# DUF5680 domain-containing protein and an antibody Fv: a case study in molecular recognition

Target, the DUF5680 domain-containing protein: MSYKDLPKNVLAHFLNVANKSTYANKDAPKVESSRLKSEDYHFEKDGLIYHDTYFGVRDFIGEEIVYQDEKPSWGANYYGFILDEGIDEKEVYGFLRKALIQEYERSVPVRGPRKFVASDWEYRFSIDGDLVRFVGKEEILFNGKIVYRCFVHGGYIQ

Starting antibody Fv, heavy then light, each chain numbered sequentially: VH: EVQLVESGGGLVQPGGSLRLSCAASGFNIGDYYIHWVRQAPGKGLEWVASIYAKNGKTYYADSVKGRFTISADTSKNTAYLQMNSLRAEDTAVYYCARSGFLPAFARVLAYWGQGTLVTVSS VL: DIQMTQSPSSLSASVGDRVTITCRASQSIDNRLAWYQQKPGKAPKLLIYSAAILRSGVPSRFSGSRSGTDFTLTISSLQPEDFATYYCQQTNSYPLTFGEGTKVEIK

This is the structural model for those sequences.
Amino acid sequence: MSYKDLPKNVLAHFLNVANKSTYANKDAPKVESSRLKSEDYHFEKDGLIYHDTYFGVRDFIGEEIVYQDEKPSWGANYYGFILDEGIDEKEVYGFLRKALIQEYERSVPVRGPRKFVASDWEYRFSIDGDLVRFVGKEEILFNGKIVYRCFVHGGYIQ
Amino acid sequence: EVQLVESGGGLVQPGGSLRLSCAASGFNIGDYYIHWVRQAPGKGLEWVASIYAKNGKTYYADSVKGRFTISADTSKNTAYLQMNSLRAEDTAVYYCARSGFLPAFARVLAYWGQGTLVTVSS
Amino acid sequence: DIQMTQSPSSLSASVGDRVTITCRASQSIDNRLAWYQQKPGKAPKLLIYSAAILRSGVPSRFSGSRSGTDFTLTISSLQPEDFATYYCQQTNSYPLTFGEGTKVEIK
Repeated sequence: MSYKDLPKNVLAHFLNVANKSTYANKDAPKVESSRLKSEDYHFEKDGLIYHDTYFGVRDFIGEEIVYQDEKPSWGANYYGFILDEGIDEKEVYGFLRKALIQEYERSVPVRGPRKFVASDWEYRFSIDGDLVRFVGKEEILFNGKIVYRCFVHGGYIQ
Repeated sequence: EVQLVESGGGLVQPGGSLRLSCAASGFNIGDYYIHWVRQAPGKGLEWVASIYAKNGKTYYADSVKGRFTISADTSKNTAYLQMNSLRAEDTAVYYCARSGFLPAFARVLAYWGQGTLVTVSS
Repeated sequence: DIQMTQSPSSLSASVGDRVTITCRASQSIDNRLAWYQQKPGKAPKLLIYSAAILRSGVPSRFSGSRSGTDFTLTISSLQPEDFATYYCQQTNSYPLTFGEGTKVEIK
């Protein structure tokens, strides 16, 4: 339960490495499904384990958990979706990965930077709270129009 | 700390019986698969049997089916391999191993004991 | 049953060498493959699972890769503590099956 047993700075560093070793890395291998029709990523380092399970492609729902000593210690849920029926989801998710790989400093290293712009594309991420408990919203705009949104929330697990 | 300690090995005559124990600490045996793997002197690794104590599901290598029985006692946090009708070719070091943490890694041998020697000889 | 064909059966190498060990599955097993290291008189030790995921505490000079049903364990710069026998194991289905092993020896 206590972030004294998994300090925020240790967790933040681990999450940054894990995220860049899994979804944000286009070539990261998946592991065997943990639930019917799920897609799963797994990563471990320095006695911590990261596991991400999600469902869907264009619209998706998922959960990532960090384990310490084989006990769940931190987690986040997320639900993301395409808002514009005419937009190519491959381009949206290609841009999303570019945003998620950006370097930035923030006390809650989930998702991407507060803002990232490339050509006609803009990524925005807003967050309320910290690693202990947070809610966040991720949006992508194309030509000033919101085409993608993802809600995320989570925190330490007792 | 996860630990597995095998015991019960020894010298036995062909046709005899022996029961191996795998005492677990640092985890609840009922939450994981337990596997027995053997290694004949100077040879490679051979899987023998597996159990998932939570639902009692068991699996056996063809070479031991009908002769060996794997079991678990969650109250003692211990798995067992009952070996009957032993043959010379059963001579090996017997290791117990615990599965990986998640169901996707049920057949990954993440932690191993140090092994116990079984010698089947006249 | 899935057969695992491992090669070479042995190799000689020097400290600092790049070492490659291969394992072929007789049918598709996706990424469901593990690599173990065993030193004389000791139990095997898990190095890699799911073909390429490095176990916590295993040095980064070890890596795994897959091409179809062919799997490779690579040691990028061999160290004195790496002289051992290595085994692959398919984690796809029962019966669990291992490669025959590769002994890595000092040249």

Every structure and every verdict on binding below was computed by a model; none was measured.

## 1. Heavy Phe105 to Trp and light Arg32 to Ser

Owing to heavy Phe105 to Trp and light Arg32 to Ser, the complex was predicted to weaken relative to the starting design, which remained the best design so far. Heavy Phe105, in the third heavy-chain loop (CDR-H3), had packed on target Val31 and His42. Light Arg32, in CDR-L1, had formed a salt bridge with target Glu32. The model could not place either replacement with confidence. Trp is bulkier than Phe, and Ser carries no charge, but the pair could not show which change mattered.

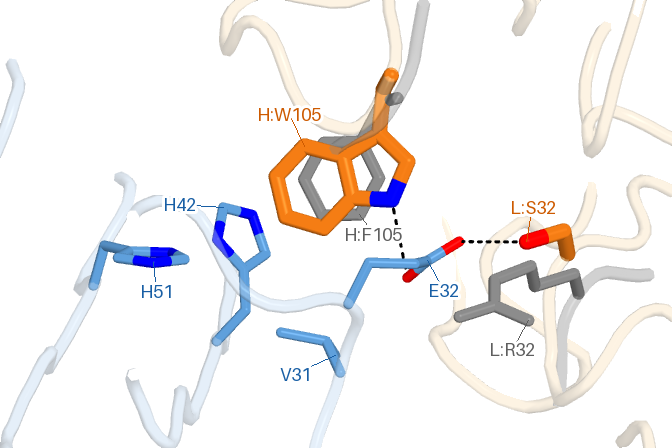
Heavy Phe105 to Trp and light Arg32 to Ser, with the old side chains in gray, the new in orange and target Val31, Glu32, His42 and His51 in blue. Only one of the repeated predictions is pictured each time, with dashes for its possible hydrogen bonds; the discussion ignores those that don't recur across predictions.

## 2. Heavy Tyr32 to Phe and heavy Ala104 to Asn

All told, the heavy Tyr32 to Phe and Ala104 to Asn variant was predicted to bind the target more strongly than the starting design. Both mutations were carried forward. In CDR-H1, Tyr32 had hydrogen-bonded to target Glu70; Phe32 only grazed it. In CDR-H3, Ala104 had packed on target Glu32 alone, whereas the Asn104 side chain hydrogen-bonded to the backbone of Glu32 and packed on Glu32, Ser33 and Ser34. Light Ile53 moved its packing from His42 to Val31. The polar amide of Asn probably suited this stretch of exposed backbone, though neither mutation was tested alone.

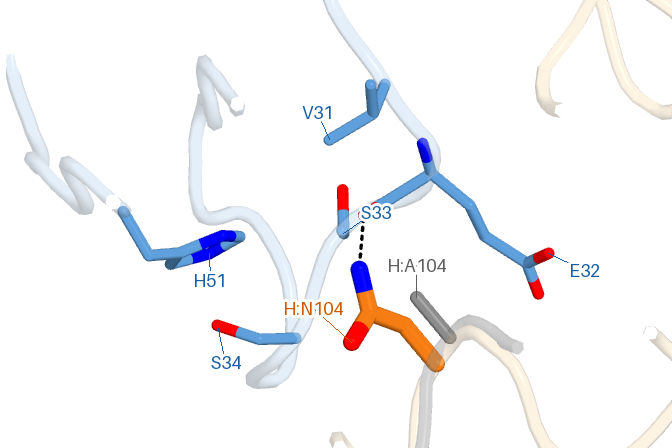
Heavy Ala104 to Asn beside target Val31, Glu32, Ser33, Ser34 and His51.

## 3. Heavy Phe101 to Asp and heavy Asn104 to Gly

In the presence of heavy Phe101 to Asp and Asn104 to Gly, binding to the target appeared greatly diminished in the model, and the best design so far was kept. Both residues lay in CDR-H3. Phe101 had packed on target Tyr67 and Glu70, while Asn104 had held the Glu32 backbone. Neither new residue was placed reliably. Asp would bring negative charge towards Glu70, a likely source of repulsion, and Gly has no side chain to replace the amide; their shares of the loss could not be separated.

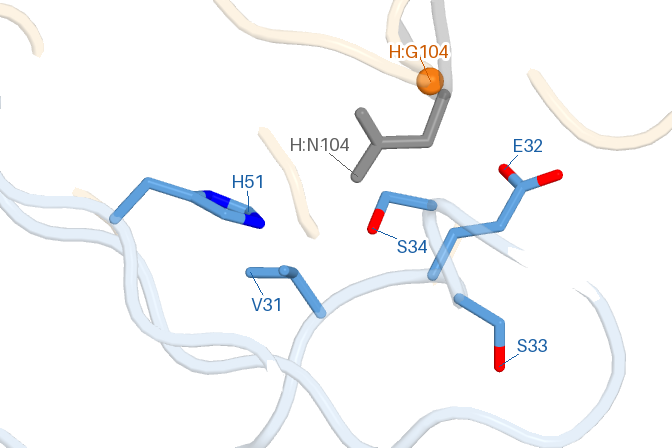
Heavy Asn104 to Gly, with the variant laid onto the earlier design's pose, near target Val31, Glu32, Ser33, Ser34 and His51.

## 4. Heavy Asn104 to Ala and light Asn31 to Tyr

Binding after heavy Asn104 to Ala and light Asn31 to Tyr was predicted to be weaker, so neither mutation was kept. Ala104 still packed on target Glu32 but lost the hydrogen bond to its backbone and the contacts with Ser33 and Ser34. In CDR-L1, the Asn31 side chain had hydrogen-bonded to the backbone of target Lys30; Tyr31 packed on Pro29 instead. Heavy Leu102 and light Ile53 gained packing on His42. That evidently did not compensate, perhaps because two polar anchors had gone at once.

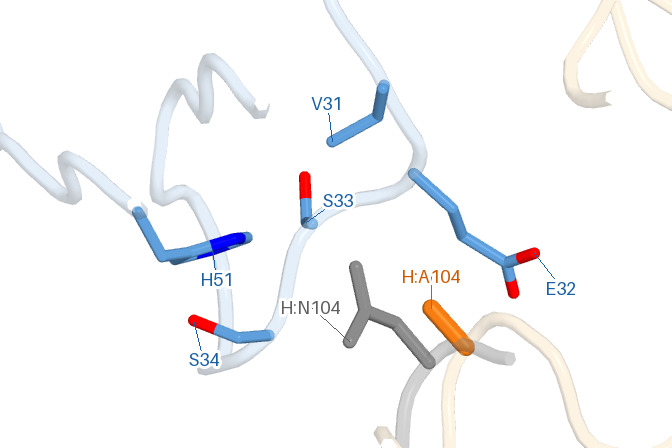
Heavy Asn104 to Ala facing target Val31, Glu32, Ser33, Ser34 and His51.

## 5. Light Tyr49 to Gln and light Arg55 to Tyr

Owing to light Tyr49 to Gln and Arg55 to Tyr, the complex was predicted to weaken greatly against the best design so far, which stood unchanged. Tyr49, a framework residue, had both packed on and hydrogen-bonded to target His42 and Glu44. Arg55, in CDR-L2, had made only slight contact with Glu44. No dependable position emerged for either replacement. Gln is polar but lacks an aromatic ring, so the loss of Tyr49 was the likelier cause, given how little Arg55 had contributed.

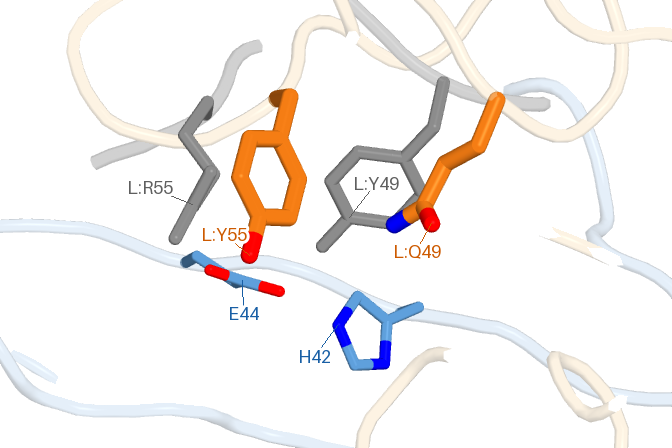
Light Tyr49 to Gln and light Arg55 to Tyr near target His42 and Glu44.

## 6. Heavy Phe105 to Leu and light Ser56 to Asn

All told, the heavy Phe105 to Leu and light Ser56 to Asn variant was predicted to bind the target far more weakly, and the best design so far was retained. Leu105 lost the packing on target Val31 and made only marginal contact with His42. In CDR-L2, Asn56 kept the backbone hydrogen bond to Glu44, and its side chain hydrogen-bonded to the backbone of Lys45, Asp46, Gly47 and Leu48, a wider reach than that of Ser. With contacts at position 56 preserved, the smaller, non-aromatic Leu105 was the more plausible culprit, though this remained unproven.

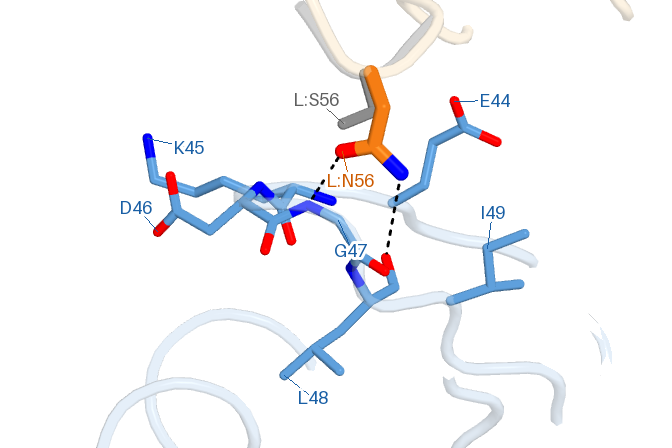
Light Ser56 to Asn along target Glu44, Lys45, Asp46, Gly47, Leu48 and Ile49.

## 7. Heavy Leu102 to Gln and light Arg32 to Tyr

In the presence of heavy Leu102 to Gln and light Arg32 to Tyr, binding to the target appeared greatly diminished in the model; the best design so far did not change. Leu102, in CDR-H3, had packed on target His51. Light Arg32 had packed on Glu32 and formed a salt bridge with it. Neither new side chain settled into a trustworthy position. Gln is more polar than Leu, and Tyr cannot replace the charge of Arg, but the two effects remained entangled.

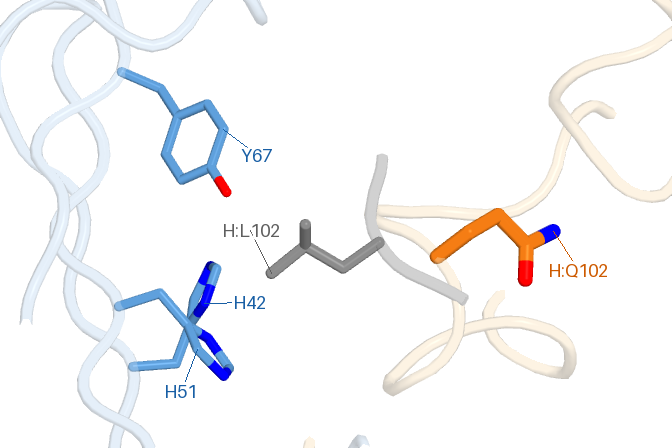
Heavy Leu102 to Gln near target His42, His51 and Tyr67.

## 8. Heavy Phe101 to Tyr and light Ser56 to Gln

Binding after heavy Phe101 to Tyr and light Ser56 to Gln was predicted to be far weaker, and both mutations were dropped. Phe101 had packed on target Tyr67 and Glu70. Light Ser56 had bonded to Glu44 through its own backbone and to the backbone of Asp46 and Gly47 through its side chain. The model was unsure of both replacements. Tyr adds a hydroxyl to the ring and Gln is considerably longer than Ser; either might have fitted poorly.

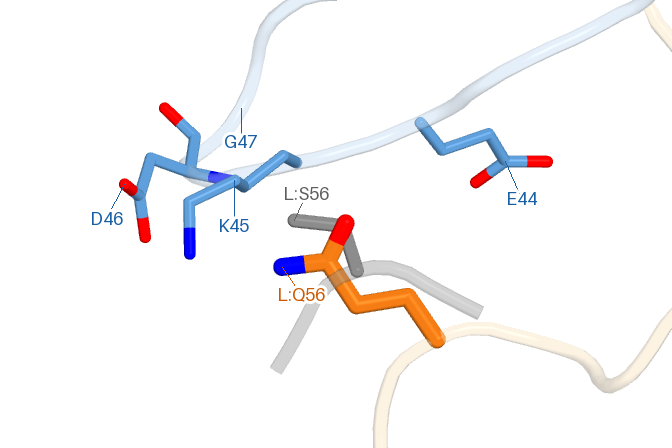
Light Ser56 to Gln beside target Glu44, Lys45, Asp46 and Gly47.

## 9. Heavy Arg98 to Lys and light Arg55 to Ser

Owing to heavy Arg98 to Lys and light Arg55 to Ser, the complex was predicted to weaken greatly, leaving the best design so far in place. Arg98, in CDR-H3, had formed a salt bridge with target Glu70, while light Arg55 had merely skimmed Glu44. Neither Lys98 nor Ser55 was positioned with confidence. Lys keeps the positive charge, so charge alone did not seem to explain the loss; the different shape of the Arg head group may have mattered.

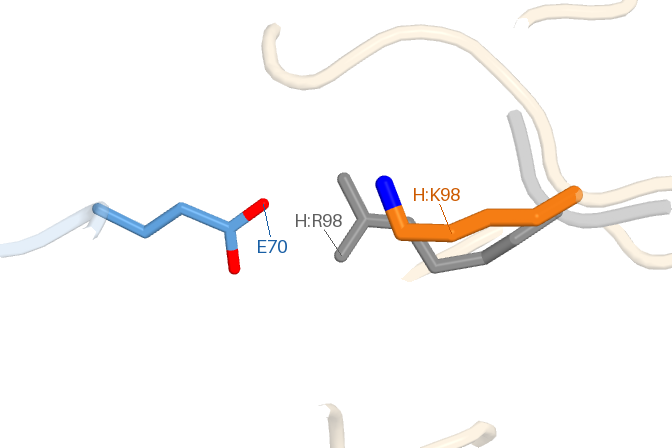
Heavy Arg98 to Lys opposite target Glu70.

## 10. Light Asn31 to Glu and light Ser50 to Ile

All told, the light Asn31 to Glu and Ser50 to Ile variant was predicted to bind the target far more weakly, and it was set aside in favor of the best design so far. The Asn31 side chain had hydrogen-bonded to the backbone of target Lys30, and Ser50, in CDR-L2, had lightly touched Val31. Both new residues were left without a reliable placement. Glu introduces a negative charge and Ile more bulk, but the contacts did not reveal which was harmful.

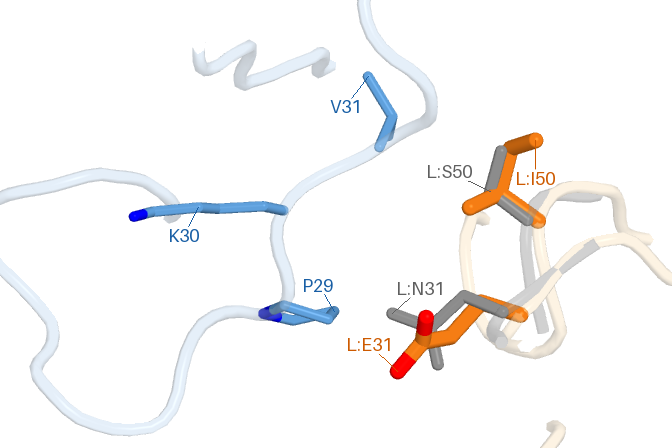
Light Asn31 to Glu and light Ser50 to Ile near target Pro29, Lys30 and Val31.

## 11. Heavy Arg107 to Ile and light Arg55 to Ser

In the presence of heavy Arg107 to Ile and light Arg55 to Ser, binding to the target appeared greatly diminished in the model, and the best design so far was kept. Arg107, in CDR-H3, had formed a salt bridge with target Glu32; Ile107 made no lasting contact. Light Ser55 touched Glu44 as faintly as Arg55 had, but neighboring Ser56 lost its packing on Glu44 and its bond to the Asp46 backbone. An uncharged Ile cannot pair with Glu32, which probably accounted for much of the loss.

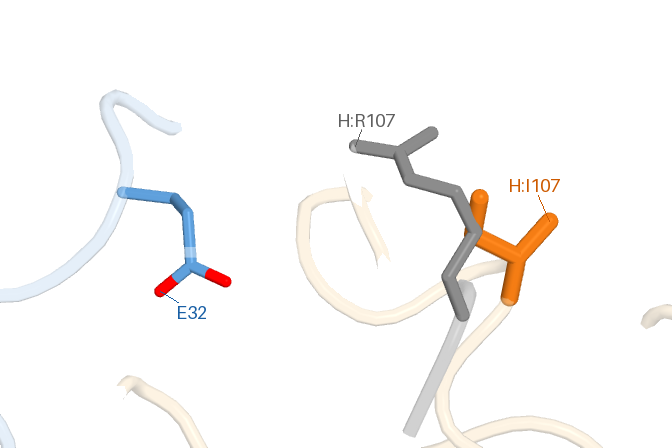
Heavy Arg107 to Ile at target Glu32.

## 12. Heavy Leu102 to Tyr and light Ser56 to Asp

Binding after heavy Leu102 to Tyr and light Ser56 to Asp was predicted to be far weaker, so the best design so far remained as it was. Leu102 had packed on target His51, and light Ser56 had bonded along the stretch from Glu44 to Gly47. Neither replacement was modelled with certainty. Asp would put negative charge near target Glu44 and Asp46, where repulsion is likely, although the larger, more polar Tyr102 could equally have contributed.

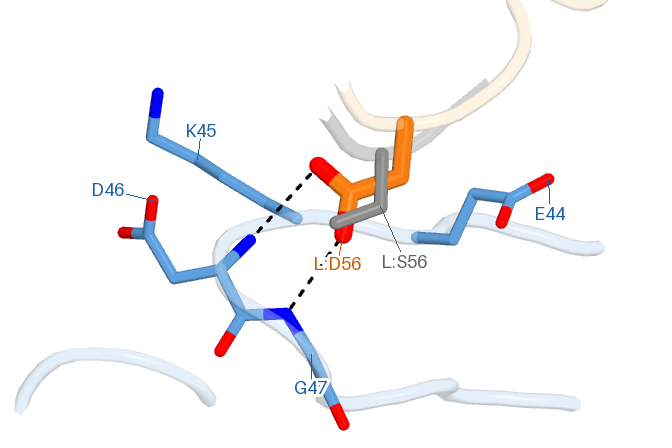
Light Ser56 to Asp among target Glu44, Lys45, Asp46 and Gly47.

## 13. Heavy Gly100 to Arg and heavy Asn104 to Ala

Owing to heavy Gly100 to Arg and Asn104 to Ala, the complex was predicted to weaken greatly, and neither mutation was adopted. Gly100, in CDR-H3, had made no stable contact with the target. Asn104 had held the Glu32 backbone and packed on Glu32, Ser33 and Ser34. The positions of both new residues were uncertain. Ala cannot supply the lost side-chain hydrogen bond; what the large, charged Arg100 did was not clear from the contacts.

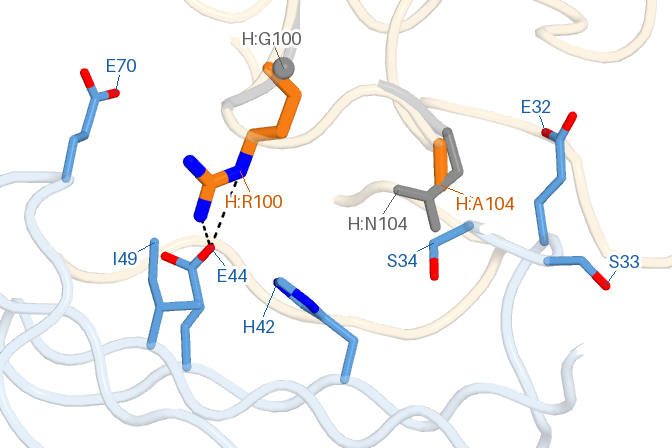
Heavy Gly100 to Arg and heavy Asn104 to Ala, with target Glu32, Ser33, Ser34, His42, Glu44, Ile49 and Glu70.

## 14. Heavy Arg98 to Tyr and heavy Phe105 to Gly

All told, the heavy Arg98 to Tyr and Phe105 to Gly variant was predicted to bind the target far more weakly than the best design so far, which was left unaltered. Arg98 had paired with target Glu70, and Phe105 had packed on Val31 and His42. Neither substitute could be located with assurance. Tyr lacks the positive charge and Gly lacks any side chain for packing, so both changes plausibly cost binding.

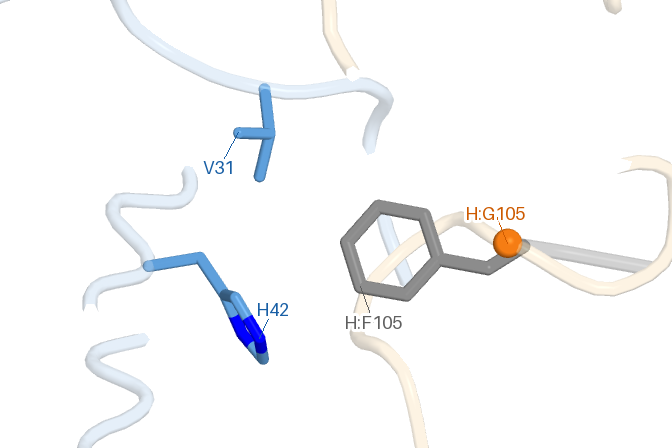
Heavy Phe105 to Gly, with the variant laid onto the earlier design's pose, at target Val31 and His42.

## 15. Heavy Phe105 to Thr and light Tyr49 to Leu

In the presence of heavy Phe105 to Thr and light Tyr49 to Leu, binding to the target appeared greatly diminished in the model, and the best design so far was not replaced. Thr105 held no steady contact where Phe had packed on target Val31 and His42. Leu49 only brushed His42 and Glu44, without the hydrogen bonds of Tyr. Heavy Leu102 gained packing on Tyr67, but the loss of two aromatic residues probably outweighed it.

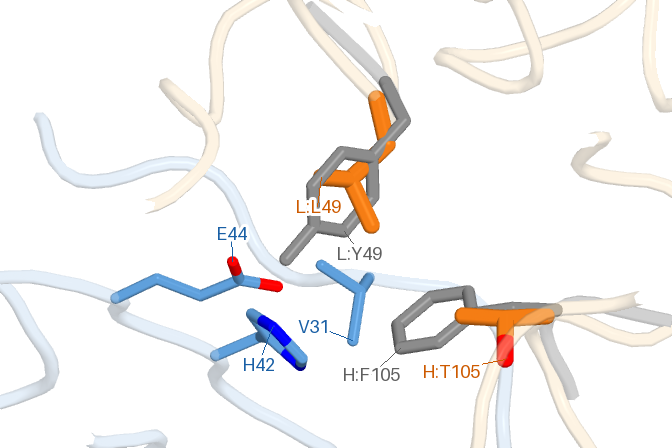
Heavy Phe105 to Thr and light Tyr49 to Leu around target Val31, His42 and Glu44.

## 16. Heavy Tyr111 to Phe and light Ser50 to Thr

Binding after heavy Tyr111 to Phe and light Ser50 to Thr was predicted to be about the same, and the best design so far was kept without them. Tyr111, near the end of CDR-H3, had scarcely met target Glu70, and Phe111 did no more. Light Thr50 packed on Val31, which Ser50 had only touched, but light Ile53 lost its own packing there. One small gain seemed to offset one small loss.

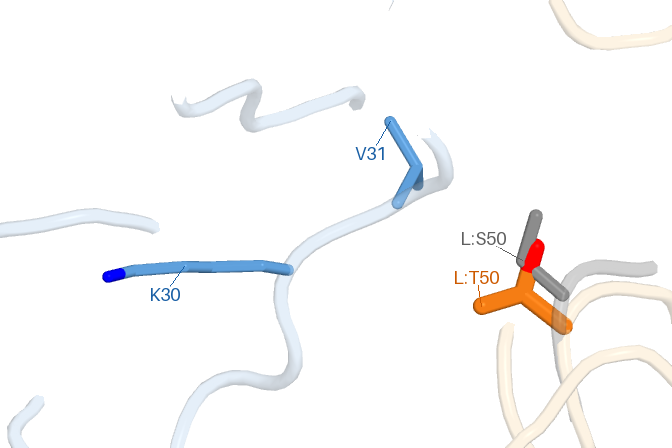
Light Ser50 to Thr near target Lys30 and Val31.

## 17. Heavy Gly100 to His and light Arg32 to Asn

Owing to heavy Gly100 to His and light Arg32 to Asn, the complex was predicted to strengthen, and both mutations were carried forward. His100 made light contact with target His42 and Ile49, where Gly had made none. Asn32 gave up the salt bridge with Glu32 and barely reached it. Elsewhere, heavy Phe101 gained packing on Ile49, heavy Leu102 on Tyr67 and light Ile53 on His42, in exchange for its contact with Val31. Heavy Asn104 lost Ser33, and light Ser56 lost the Asp46 backbone. The added nonpolar and aromatic packing may have outweighed the lost charge pair, but the two mutations were never separated.

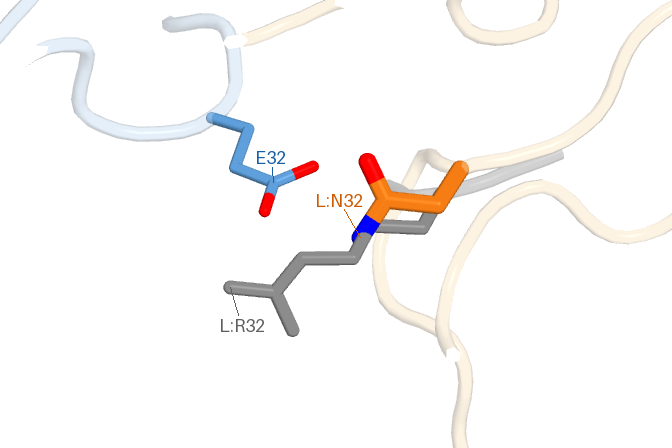
Light Arg32 to Asn facing target Glu32.

## The overall best design

The overall best design carried heavy Tyr32 to Phe, Gly100 to His and Ala104 to Asn, together with light Arg32 to Asn. It was predicted to bind far more strongly than the starting design, with moderate confidence in its modelled interface.

Final antibody Fv, heavy then light: VH: EVQLVESGGGLVQPGGSLRLSCAASGFNIGDFYIHWVRQAPGKGLEWVASIYAKNGKTYYADSVKGRFTISADTSKNTAYLQMNSLRAEDTAVYYCARSHFLPNFARVLAYWGQGTLVTVSS VL: DIQMTQSPSSLSASVGDRVTITCRASQSIDNNLAWYQQKPGKAPKLLIYSAAILRSGVPSRFSGSRSGTDFTLTISSLQPEDFATYYCQQTNSYPLTFGEGTKVEIK

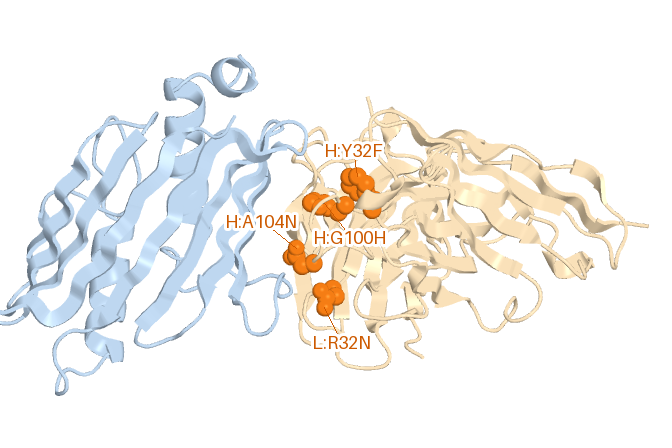
The whole final complex, with the target in pale blue, the binder in pale orange and the side chains that differ from the start as orange spheres.

## What this target asks of a binder

The predictions favored a heavy-chain CDR-H3 that combines positive charge with nonpolar packing. Arg98 faced target Glu70 and Arg107 faced Glu32; every replacement tried at either position accompanied a large predicted loss, even Lys at 98. Between them, Phe101 and Leu102 packed on Ile49, His51, Tyr67 and Glu70, and more polar residues there fared badly. Phe105 suited Val31 and His42 better than Trp, Leu, Thr or Gly. At 104, Asn was favored over Ala and Gly, probably for its bond to the Glu32 backbone.

On the light chain, the predictions favored Tyr49, which combines a ring with hydrogen bonding at His42 and Glu44, and a small polar Ser56 beside Glu44 and Gly47. Ile53 packed on His42 but was never varied. Asn31 was favored over Tyr and Glu. Light Arg32 was dispensable, at least alongside heavy His100, while heavy position 100 appeared to accept His but not Arg.

Added negative charge near target Glu44, Asp46 and Glu70 is best avoided, as is trimming the aromatic residues. These lessons keep one doubt throughout: mutations were always tested in pairs, so no single residue's effect was ever isolated.